Side-chain changes in a minibinder against a LysM domain protein

The target was a bacterial LysM peptidoglycan-binding domain-containing protein, or possibly one domain of it.

Target sequence: MKPEKLKIFPEEGEEIEVLFNPNKIRIDKSFQWRSTPKPQSDVSQPQPTHGDATTLAIDELFFDTYEDRSSVREKTDLLFQLTVVNGELHRPPIVTLQWGSWTFDDFQWVLQRLSQTFTLFLDDGTPVRATLACTFQQWISNQEEAQRQNRQSSDVPKTHIVKRGETLSSIAGKEFKDPTLWRSIAQANDIDNPRHLAPGRILAIPTLKSRRSIPK

Starting binder sequence: SEEEIKRLEEEEDEAYEKAQRLWNKVKKALVEAGDESKLSPENQALLDEAMRYMYEARRLEREIEELRQ

This is the structural model for those sequences.
């Protein structure tokens, strides 16, 4: 049975597939507590503040293009571009991650830190092998944070990360219990060709249009 | 031919597994060294063998894709 490979899906650009799967992924979340000083009290009570965004670190993404005799930078620059503010977005691009059925809780990420080490070169100096260390930080927009606080409402929009083998119809069936509503998802995401639904793509799941009581 | 694809898939899986196991033995040393020229001869041999199996697995994957078209 063919092993699933870790894949990185930028919101713009090509899917990035690793050559070797990592055997360790670190996921860290911290939460800050603030003490509110009380005059004439020996004990400050901690009060919760916002939790820090989740980080995900992979120390050993391996890339190799020796067999192709091409620059490994064709692959590693796809990651490097994720650290650069995109002129159209006015922020670094968002990415999603997938490893088989594991979608990393459907989180959106930005590449916070990248270290590149080029380890093999052709005679002309072309790099053909590299090891990359990545730290991703969870991305939560202000709108998405508000929706997370209200996610028990069926009318709150949410996101879905496309898994391998899914179609817009299957996603609509899961999200709306009606596969025929796939066109609503396609329209909300500007999908021109619904047959080419890339795994790892982030789909906005539209809120159901207002349900009106029908007078009878 | 479904029989040929199944045989190639088994060969690909074996090659990937062997490549992954060999890579796991050498990856920490490679990351810490940062340069293949700094690997011990034993670790260089492990890396070379891992890459040989990985390249075989990738060739088999391409052959399977062609047979499925």
């Amino acid at each position: 049975m063919k092993p699933e490979k870790l894949k990185i899906f930028p919101e713009e650009g090509e899917e990035i597939e690793v050559l070797f799967n990592p055997n360790k992924i670190r996921i860290d979340k911290s939460f800050q507590w603030r003490s509110t000083p009380k005059p004439q009290s020996d004990v400050s009570q901690p009060q919760p503040t916002h939790g820090d965004a989740t980080t995900l670190a992979i120390d050993e993404l391996f890339f190799d293009t020796y067999e192709d005799r091409s620059s490994v930078r064709e692959k590693t620059d796809l990651l490097f571009q994720l650290t650069v503010v995109n002129g159209e977005l006015h922020r670094p691009p968002i990415v999603t991650l997938q490893w088989g059925s594991w979608t990393f809780d459907d989180f959106q990420w930005v590449l916070q830190r990248l270290s590149q080490t080029f380890t093999l070169f052709l005679d002309d100096g072309t790099p053909v092998r590299a090891t990359l260390a990545c730290t991703f930080q969870q991305w939560i927009s202000n709108q998405e944070e508000a929706q997370r606080q209200n996610r028990q409402s069926s009318d709150v929009p949410k996101t879905h990360i496309v898994k391998r083998g899914e179609t817009l119809s299957s996603i609509a069936g899961k999200e709306f219990k009606d596969p025929t509503l796939w066109r609503s998802i396609a329209q909300a995401n500007d999908i021109d060709n619904p047959r080419h639904l890339a795994p790892g793509r982030i789909l906005a799941i539209p809120t159901l249009k207002s349900r009106r009581s029908i007078p009878k | 031919s479904e029989e040929e694809i199944k045989r190639l898939e088994e060969e690909e899986d074996e090659a990937y597994e062997k490549a992954q196991r060999l890579w796991n033995k050498v990856k920490k040393a490679l990351v810490e060294a940062g340069d293949e020229s700094k690997l011990s001869p034993e670790n260089q041999a492990l890396l070379d063998e891992a890459m040989r199996y990985m390249y075989e697995a990738r060739r088999l994957e391409r052959e399977i894709e062609e047979l499925r078209q």

All structures and outcomes here were computed, by modelling each complex and scoring its interface, rather than measured.

The first variant changed Glu61 to Leu in the binder's second helix, where the glutamate only grazed target Lys2. It was predicted to bind worse than the starting design, which remained the parent sequence. Leucine stayed just as marginal to Lys2, and binder Arg62 gained a salt bridge to target Glu67, so the contacts did not explain the decline.

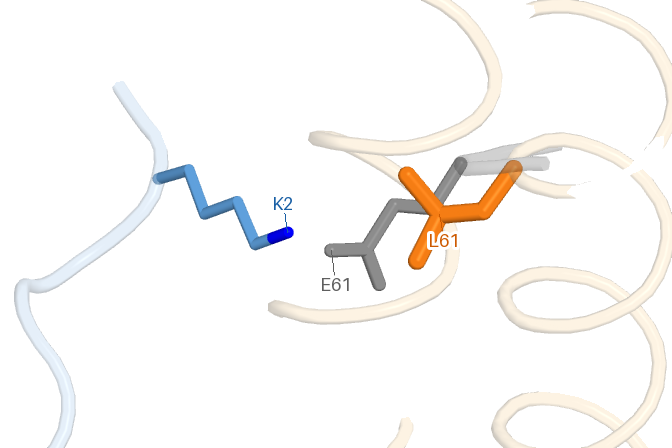
Binder Glu61 to Leu near target Lys2, with the old side chain in gray, the new one in orange and the target in blue. Only one of the repeated predictions is pictured each time, with dashes for its possible hydrogen bonds; the description keeps to bonds found in a majority of the models.

In the first helix, Lys27 to Ala replaced a residue that hydrogen-bonded to target Asn23 and formed a salt bridge with target Glu60. The change was predicted to boost binding and was carried forward. Alanine hardly reached Asn23, but binder Trp23, Asn24 and Val31 now met target Glu60, Asn23 and Asp59, respectively. Removing the long lysine probably let the helix settle closer, outweighing the lost polar bonds.

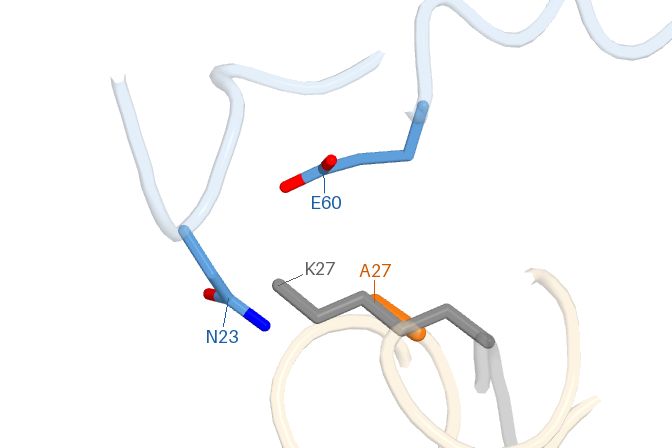
Binder Lys27 to Ala, with target Asn23 and Glu60.

Met51 to Leu and Met54 to Val came together in the second helix. Met51 had rested against target Phe20, Phe62 and Asp64, and Met54 against target Leu19 and Phe20. This variant was superior by the score and became the parent sequence. Leu51 kept Phe62 and Asp64 but gave up Phe20, while Val54 retained the methionine's partners. Less flexible hydrophobic side chains may have been cheaper to immobilize, although neither change was tested alone.

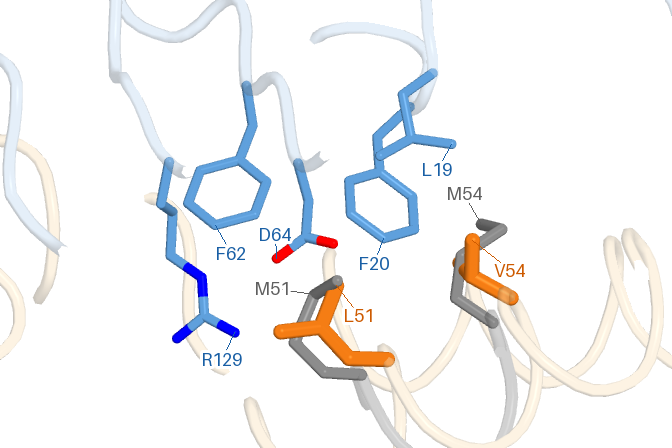
Binder Met51 to Leu and Met54 to Val, with target Leu19, Phe20, Phe62 and Asp64.

Leu47 to Phe and Leu51 to Phe put aromatic rings on the second helix. Both leucines had touched target Phe62, and Leu51 also met target Asp64. The result was expected to be a far weaker binder and was discarded. Phe47 additionally reached target Arg129, and Phe51 added target Leu19 and Phe20. Broader contact thus did not mean a better fit, perhaps because the rings crowded the interface.

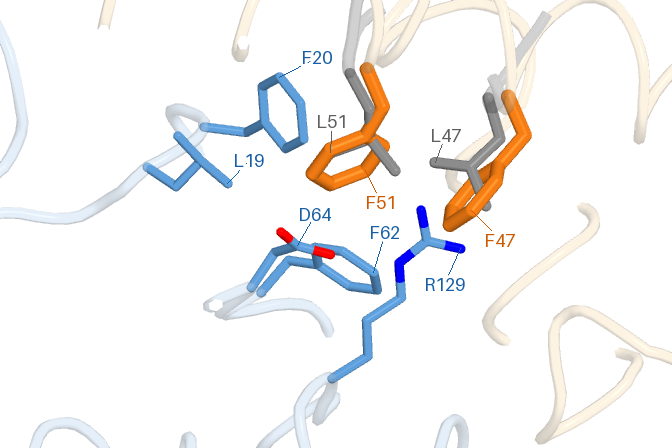
Binder Leu47 to Phe and Leu51 to Phe, with target Leu19, Phe20, Phe62, Asp64 and Arg129.

The next variant combined Glu36 to Trp in the binder's loop with Ala50 to Gly and Arg62 to Tyr in the second helix. Glu36 had a hydrogen bond to target Thr119 and a salt bridge to target Arg129. Ala50 only brushed target Phe20, as Arg62 did target Glu67 and Asp68. Together the changes were predicted to diminish binding greatly, and the parent sequence stood. The binder could not be placed reliably. Losing the loop's charge pair or loosening the helix with glycine could each have contributed.

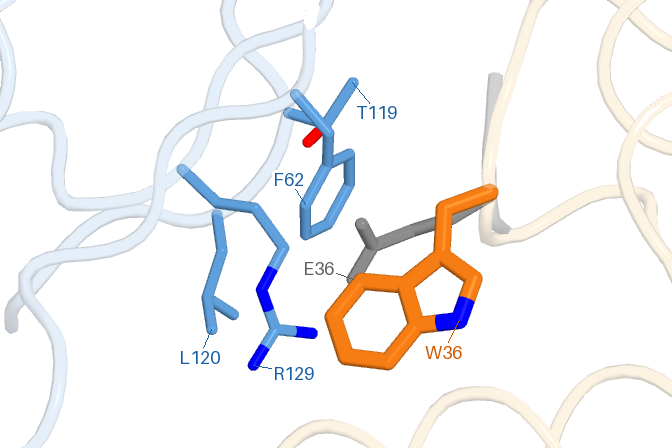
Binder Glu36 to Trp, laid onto the parent's pose, with target Phe62, Thr119, Leu120 and Arg129.

Leu47 to Tyr altered a single second-helix residue lying against target Phe62. It was inferior by the score and was not kept. Tyrosine still met Phe62, but binder Leu51 lost its contact with target Asp64, suggesting that the larger ring disturbed the neighboring packing.

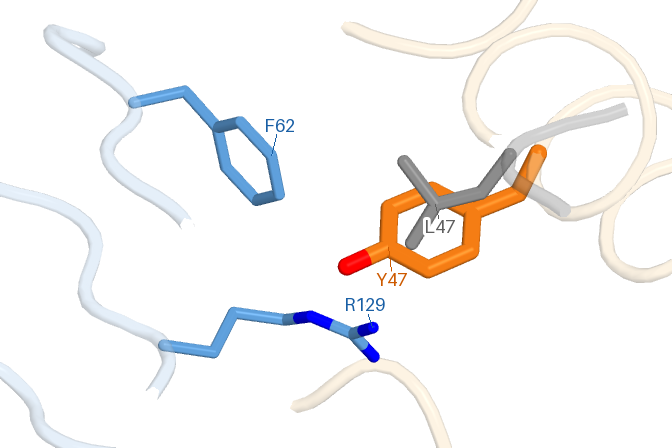
Binder Leu47 to Tyr, with target Phe62 and Arg129.

Trp23 to Glu replaced a first-helix ring that spanned target Phe20, Glu60 and Phe62. This was expected to reduce affinity sharply, so tryptophan stayed. The binder shifted on the target, with Glu23 forming a salt bridge to target Lys5 and a hydrogen bond to the backbone of target Asn21. It still touched Phe20 but no longer Glu60 or Phe62. A small charged group apparently could not replace the indole's broad cover over the two phenylalanines.

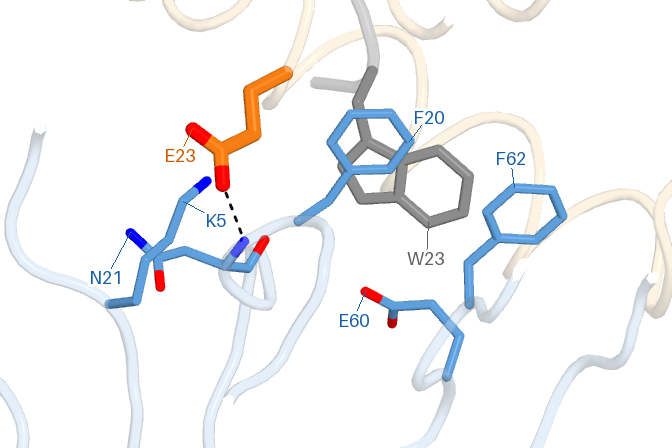
Binder Trp23 to Glu, with target Lys5, Phe20, Asn21, Glu60 and Phe62.

Ala50 to Met, Val54 to Met and Arg58 to Phe ran along one face of the second helix. Ala50 had scarcely reached target Phe20, and Val54 lay against target Leu19 and Phe20. Arg58 had a salt bridge and a backbone hydrogen bond with target Asp64, but sat near the like charge of target Lys75. The variant was predicted to bind better and became the parent sequence.

Both methionines now contacted target Phe20 and Phe62, Met54 also met Asp64, and Phe58 took over Leu19. The likely benefit was fuller hydrophobic coverage, possibly with less charge repulsion, though no change could be credited alone. Methionine's return at position 54 suggested that the best residue there depended on its neighbors.

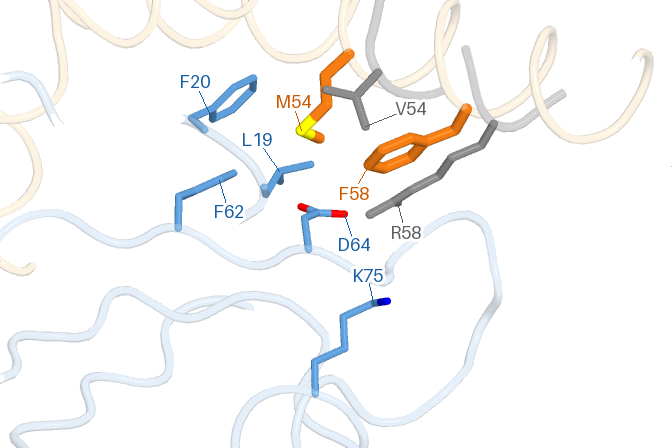
Binder Val54 to Met and Arg58 to Phe, with target Leu19, Phe20, Phe62, Asp64 and Lys75.

Gln20 to Glu, Leu51 to Tyr and Tyr55 to Asp involved both helices. Gln20 had touched target Phe20 and hydrogen-bonded to the backbone of target Asn21, while Leu51 met target Phe62 and Arg129. Tyr55 hydrogen-bonded to target Asp64 and Arg129 and leaned on target Tyr66 and Glu67. Predicted binding was much worse, and the variant was dropped. No dependable bound arrangement emerged. One plausible cause was putting aspartate beside the target's acidic residues.

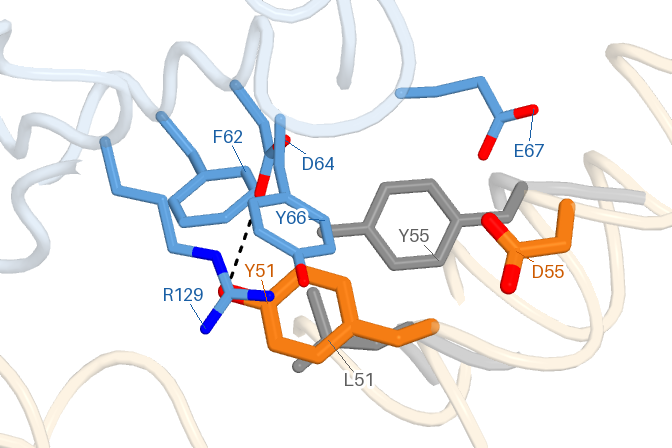
Binder Leu51 to Tyr and Tyr55 to Asp, with target Phe62, Asp64, Tyr66, Glu67 and Arg129.

Ala27 to Ser and Phe58 to Lys made two nonpolar binder positions polar. The alanine had been touching target Glu60, and the phenylalanine target Leu19. The pair was expected to reduce affinity and was not adopted. Ser27 hydrogen-bonded to target Asn23 and Glu60, while Lys58 left Leu19 for the backbone of target Asp64. The new bonds may not have repaid the cost of shedding water and losing the ring's hydrophobic contact.

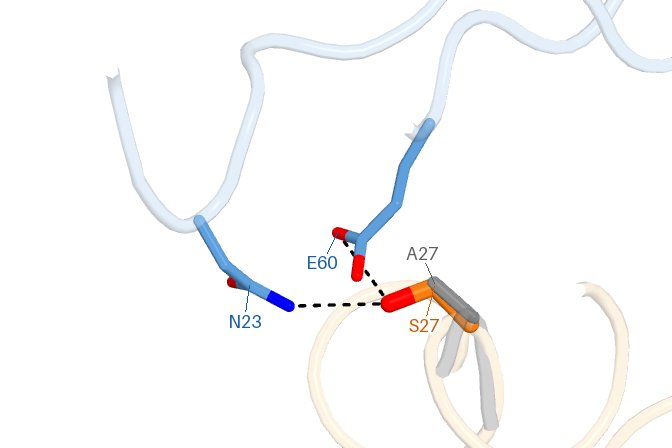
Binder Ala27 to Ser, with target Asn23 and Glu60.

Leu47 to Tyr was then tried in the newer parent sequence, where the leucine had no consistent target contact. Predicted binding was about the same, and leucine was retained. Tyrosine reached target Phe62 and hydrogen-bonded to target Arg129 without net benefit. The same change had been unfavorable earlier, so its cost seemed to depend on binder positions 50, 54 and 58.

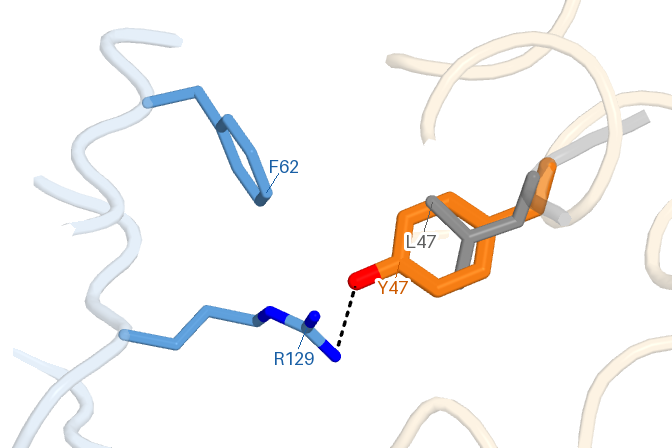
Binder Leu47 to Tyr beside target Phe62 and Arg129.

Another variant joined Leu30 to Phe, Glu36 to Lys and Arg59 to Leu. Leu30, in the first helix, had contacted target Phe62 and Thr131, while Glu36 and Arg59 formed salt bridges with target Arg129 and Glu67, respectively. It was far inferior by the score and was set aside. Phe30 kept only Phe62, Lys36 and Leu59 found no lasting partners, and binder Tyr55 lost hold of target Asp64 and Tyr66. Reversing the charge beside Arg129 was a reasonable suspect, though it was not isolated.

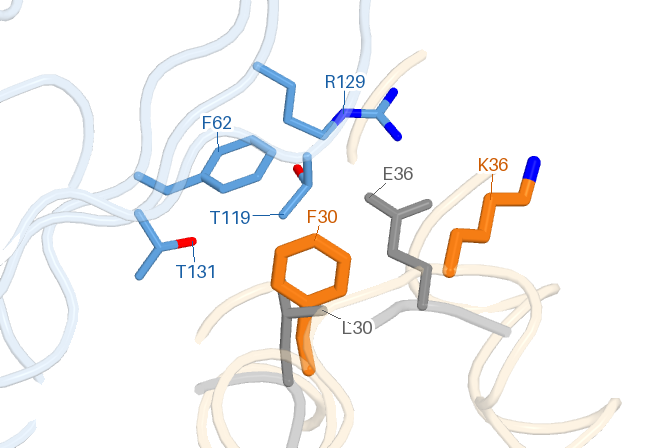
Binder Leu30 to Phe and Glu36 to Lys, with target Phe62, Thr119, Arg129 and Thr131.

Tyr16 to Trp and Asn24 to Tyr, both in the first helix, were combined with Tyr55 to Asp. Tyr16 had touched target Lys5 and Phe20 and hydrogen-bonded to the backbone of target Leu19. Asn24 bonded through its backbone to target Asn23, and Tyr55 engaged target Asp64, Tyr66, Glu67 and Arg129. A much weaker binder was expected, and the parent sequence stayed. The new rings made contact but lacked the old hydrogen bonds. Asp55 kept only Glu67, whose like charge probably repelled it.

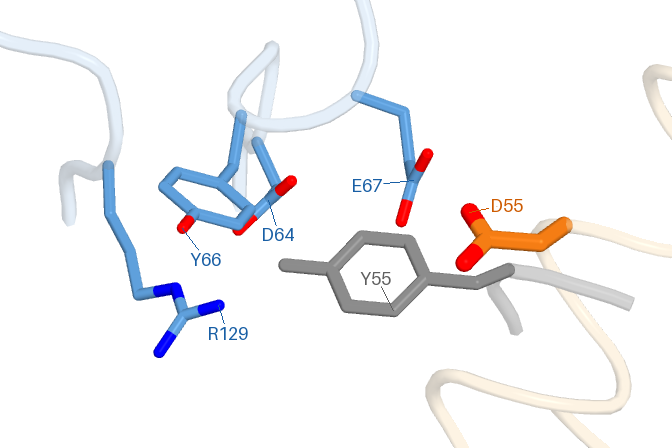
Binder Tyr55 to Asp, with target Asp64, Tyr66, Glu67 and Arg129.

Glu12 to Tyr replaced the first helix's salt-bridge partner for target Lys2. It left predicted affinity essentially unchanged and was not carried forward. Tyrosine only skimmed target Lys2 and Lys5, suggesting that this peripheral salt bridge had contributed little.

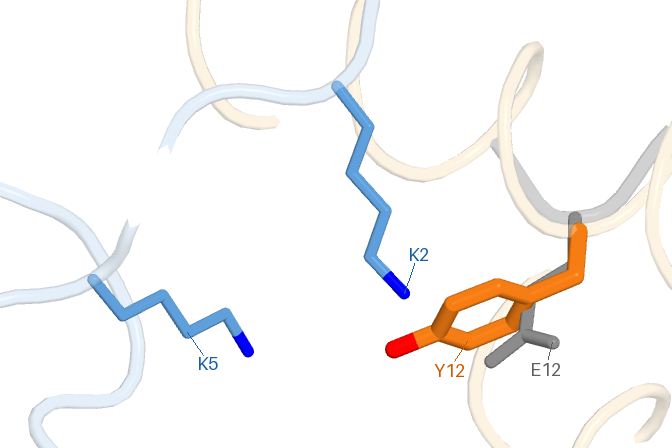
Binder Glu12 to Tyr, with target Lys2 and Lys5.

Asn24 to Asp added a charge where the first helix touched and hydrogen-bonded to target Asn23. The variant was comparable by the score, so asparagine remained. Aspartate preserved the same contacts, presumably because it has a similar shape and the hydrogen bond came from the binder's backbone.

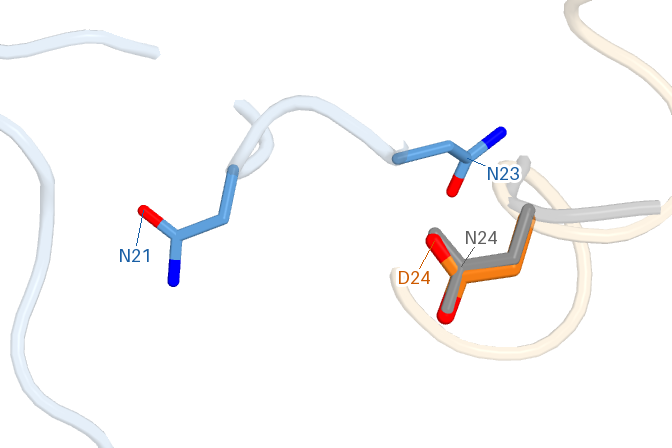
Binder Asn24 to Asp, with target Asn21 and Asn23.

In the second helix, Met50 to Phe accompanied Leu51 to His. Met50 had covered target Phe20 and Phe62, and Leu51 had met target Phe62 and Arg129. These changes were predicted to diminish binding severely and were rejected. The modelled placement was too uncertain to read contacts from. Rigid rings, one of them polar, may have fitted poorly where aliphatic chains had sat.

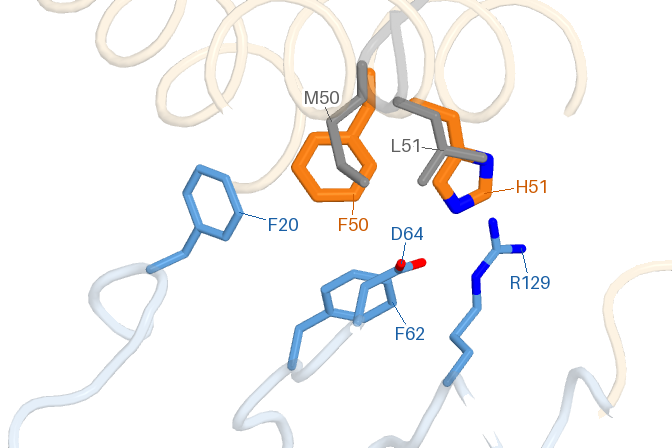
Binder Met50 to Phe and Leu51 to His, with target Phe20, Phe62, Asp64 and Arg129.

Glu12 to Arg and Arg59 to Lys changed binder residues that formed salt bridges with target Lys2 and Glu67, respectively. The variant was predicted to bind about as well as the parent sequence, which was kept. Arg12 now put a positive charge near Lys2, and Lys59 had no regular partner. Neither bridge appeared essential, although added contact between binder Glu36 and target Arg129 might have offset a loss.

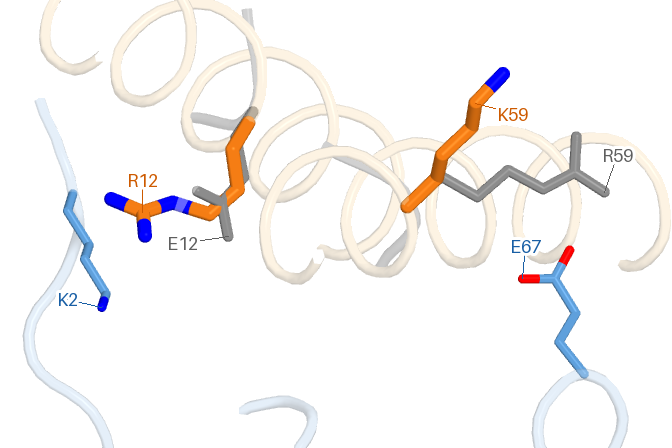
Binder Glu12 to Arg and Arg59 to Lys, with target Lys2 and Glu67.

Gln20 to Thr came with Met54 to Lys and Arg62 to His. Gln20 had engaged target Phe20 and Asn21, Met54 lay against target Phe20, Phe62 and Asp64, and Arg62 lightly brushed target Glu67 and Asp68. The combination was expected to reduce affinity greatly and was discarded. It gave no trustworthy model of the complex. Burying lysine's charge against the target's phenylalanines was a likely problem, but the other changes could have contributed.

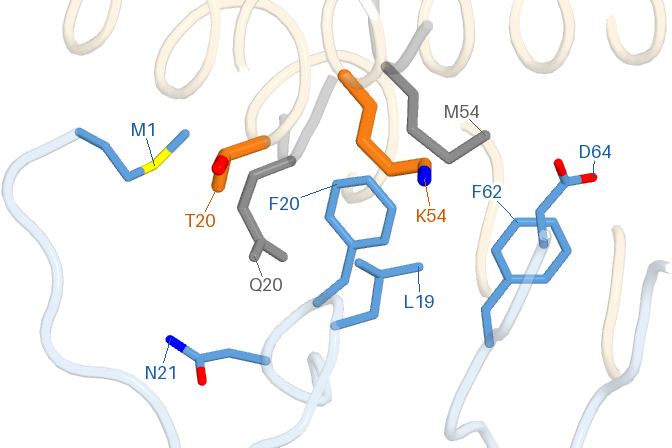
Binder Gln20 to Thr and Met54 to Lys, with target Leu19, Phe20, Asn21, Phe62 and Asp64.

The best design overall was the eighth variant, which differed from the start by Lys27 to Ala, Ala50 to Met, Met51 to Leu and Arg58 to Phe. Its interface was modelled with confidence, and it was predicted to bind far better than the starting design.

Final binder sequence: SEEEIKRLEEEEDEAYEKAQRLWNKVAKALVEAGDESKLSPENQALLDEMLRYMYEAFRLEREIEELRQ

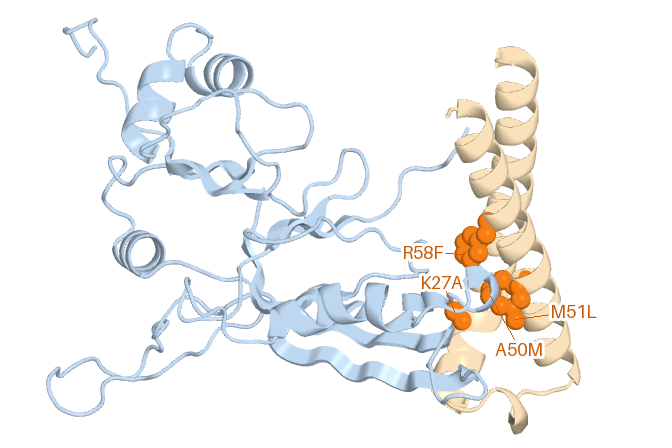
The final complex, with the target in pale blue, the binder in pale orange and side chains that differ from the start as orange spheres.

The predictions favored a binder that covered target Leu19, Phe20 and Phe62 with well-fitted hydrophobic side chains. On the binder, that meant a broad ring at Trp23, aliphatic chains at Leu30, Met50, Leu51 and Met54, and Phe58 over target Leu19, along with a small residue at position 27 facing target Glu60. The evidence was most direct for Trp23 and Ala27, since those positions were changed alone.

Around that core, the favored design kept binder Tyr55 bonded to target Asp64 and Arg129, binder Glu36 paired with that same arginine, and binder Tyr16 and Gln20 bonded to the target's backbone. Binder position 12 was tolerant, and conservative changes at 24 and 59 made little difference. The predictions argued against glutamate at binder position 23 and, on the evidence of combined changes, against rings at 51, lysine at 54, aspartate at 55 and losing the acid at 36. They favored close nonpolar fit in the core over simply adding hydrogen bonds or salt bridges.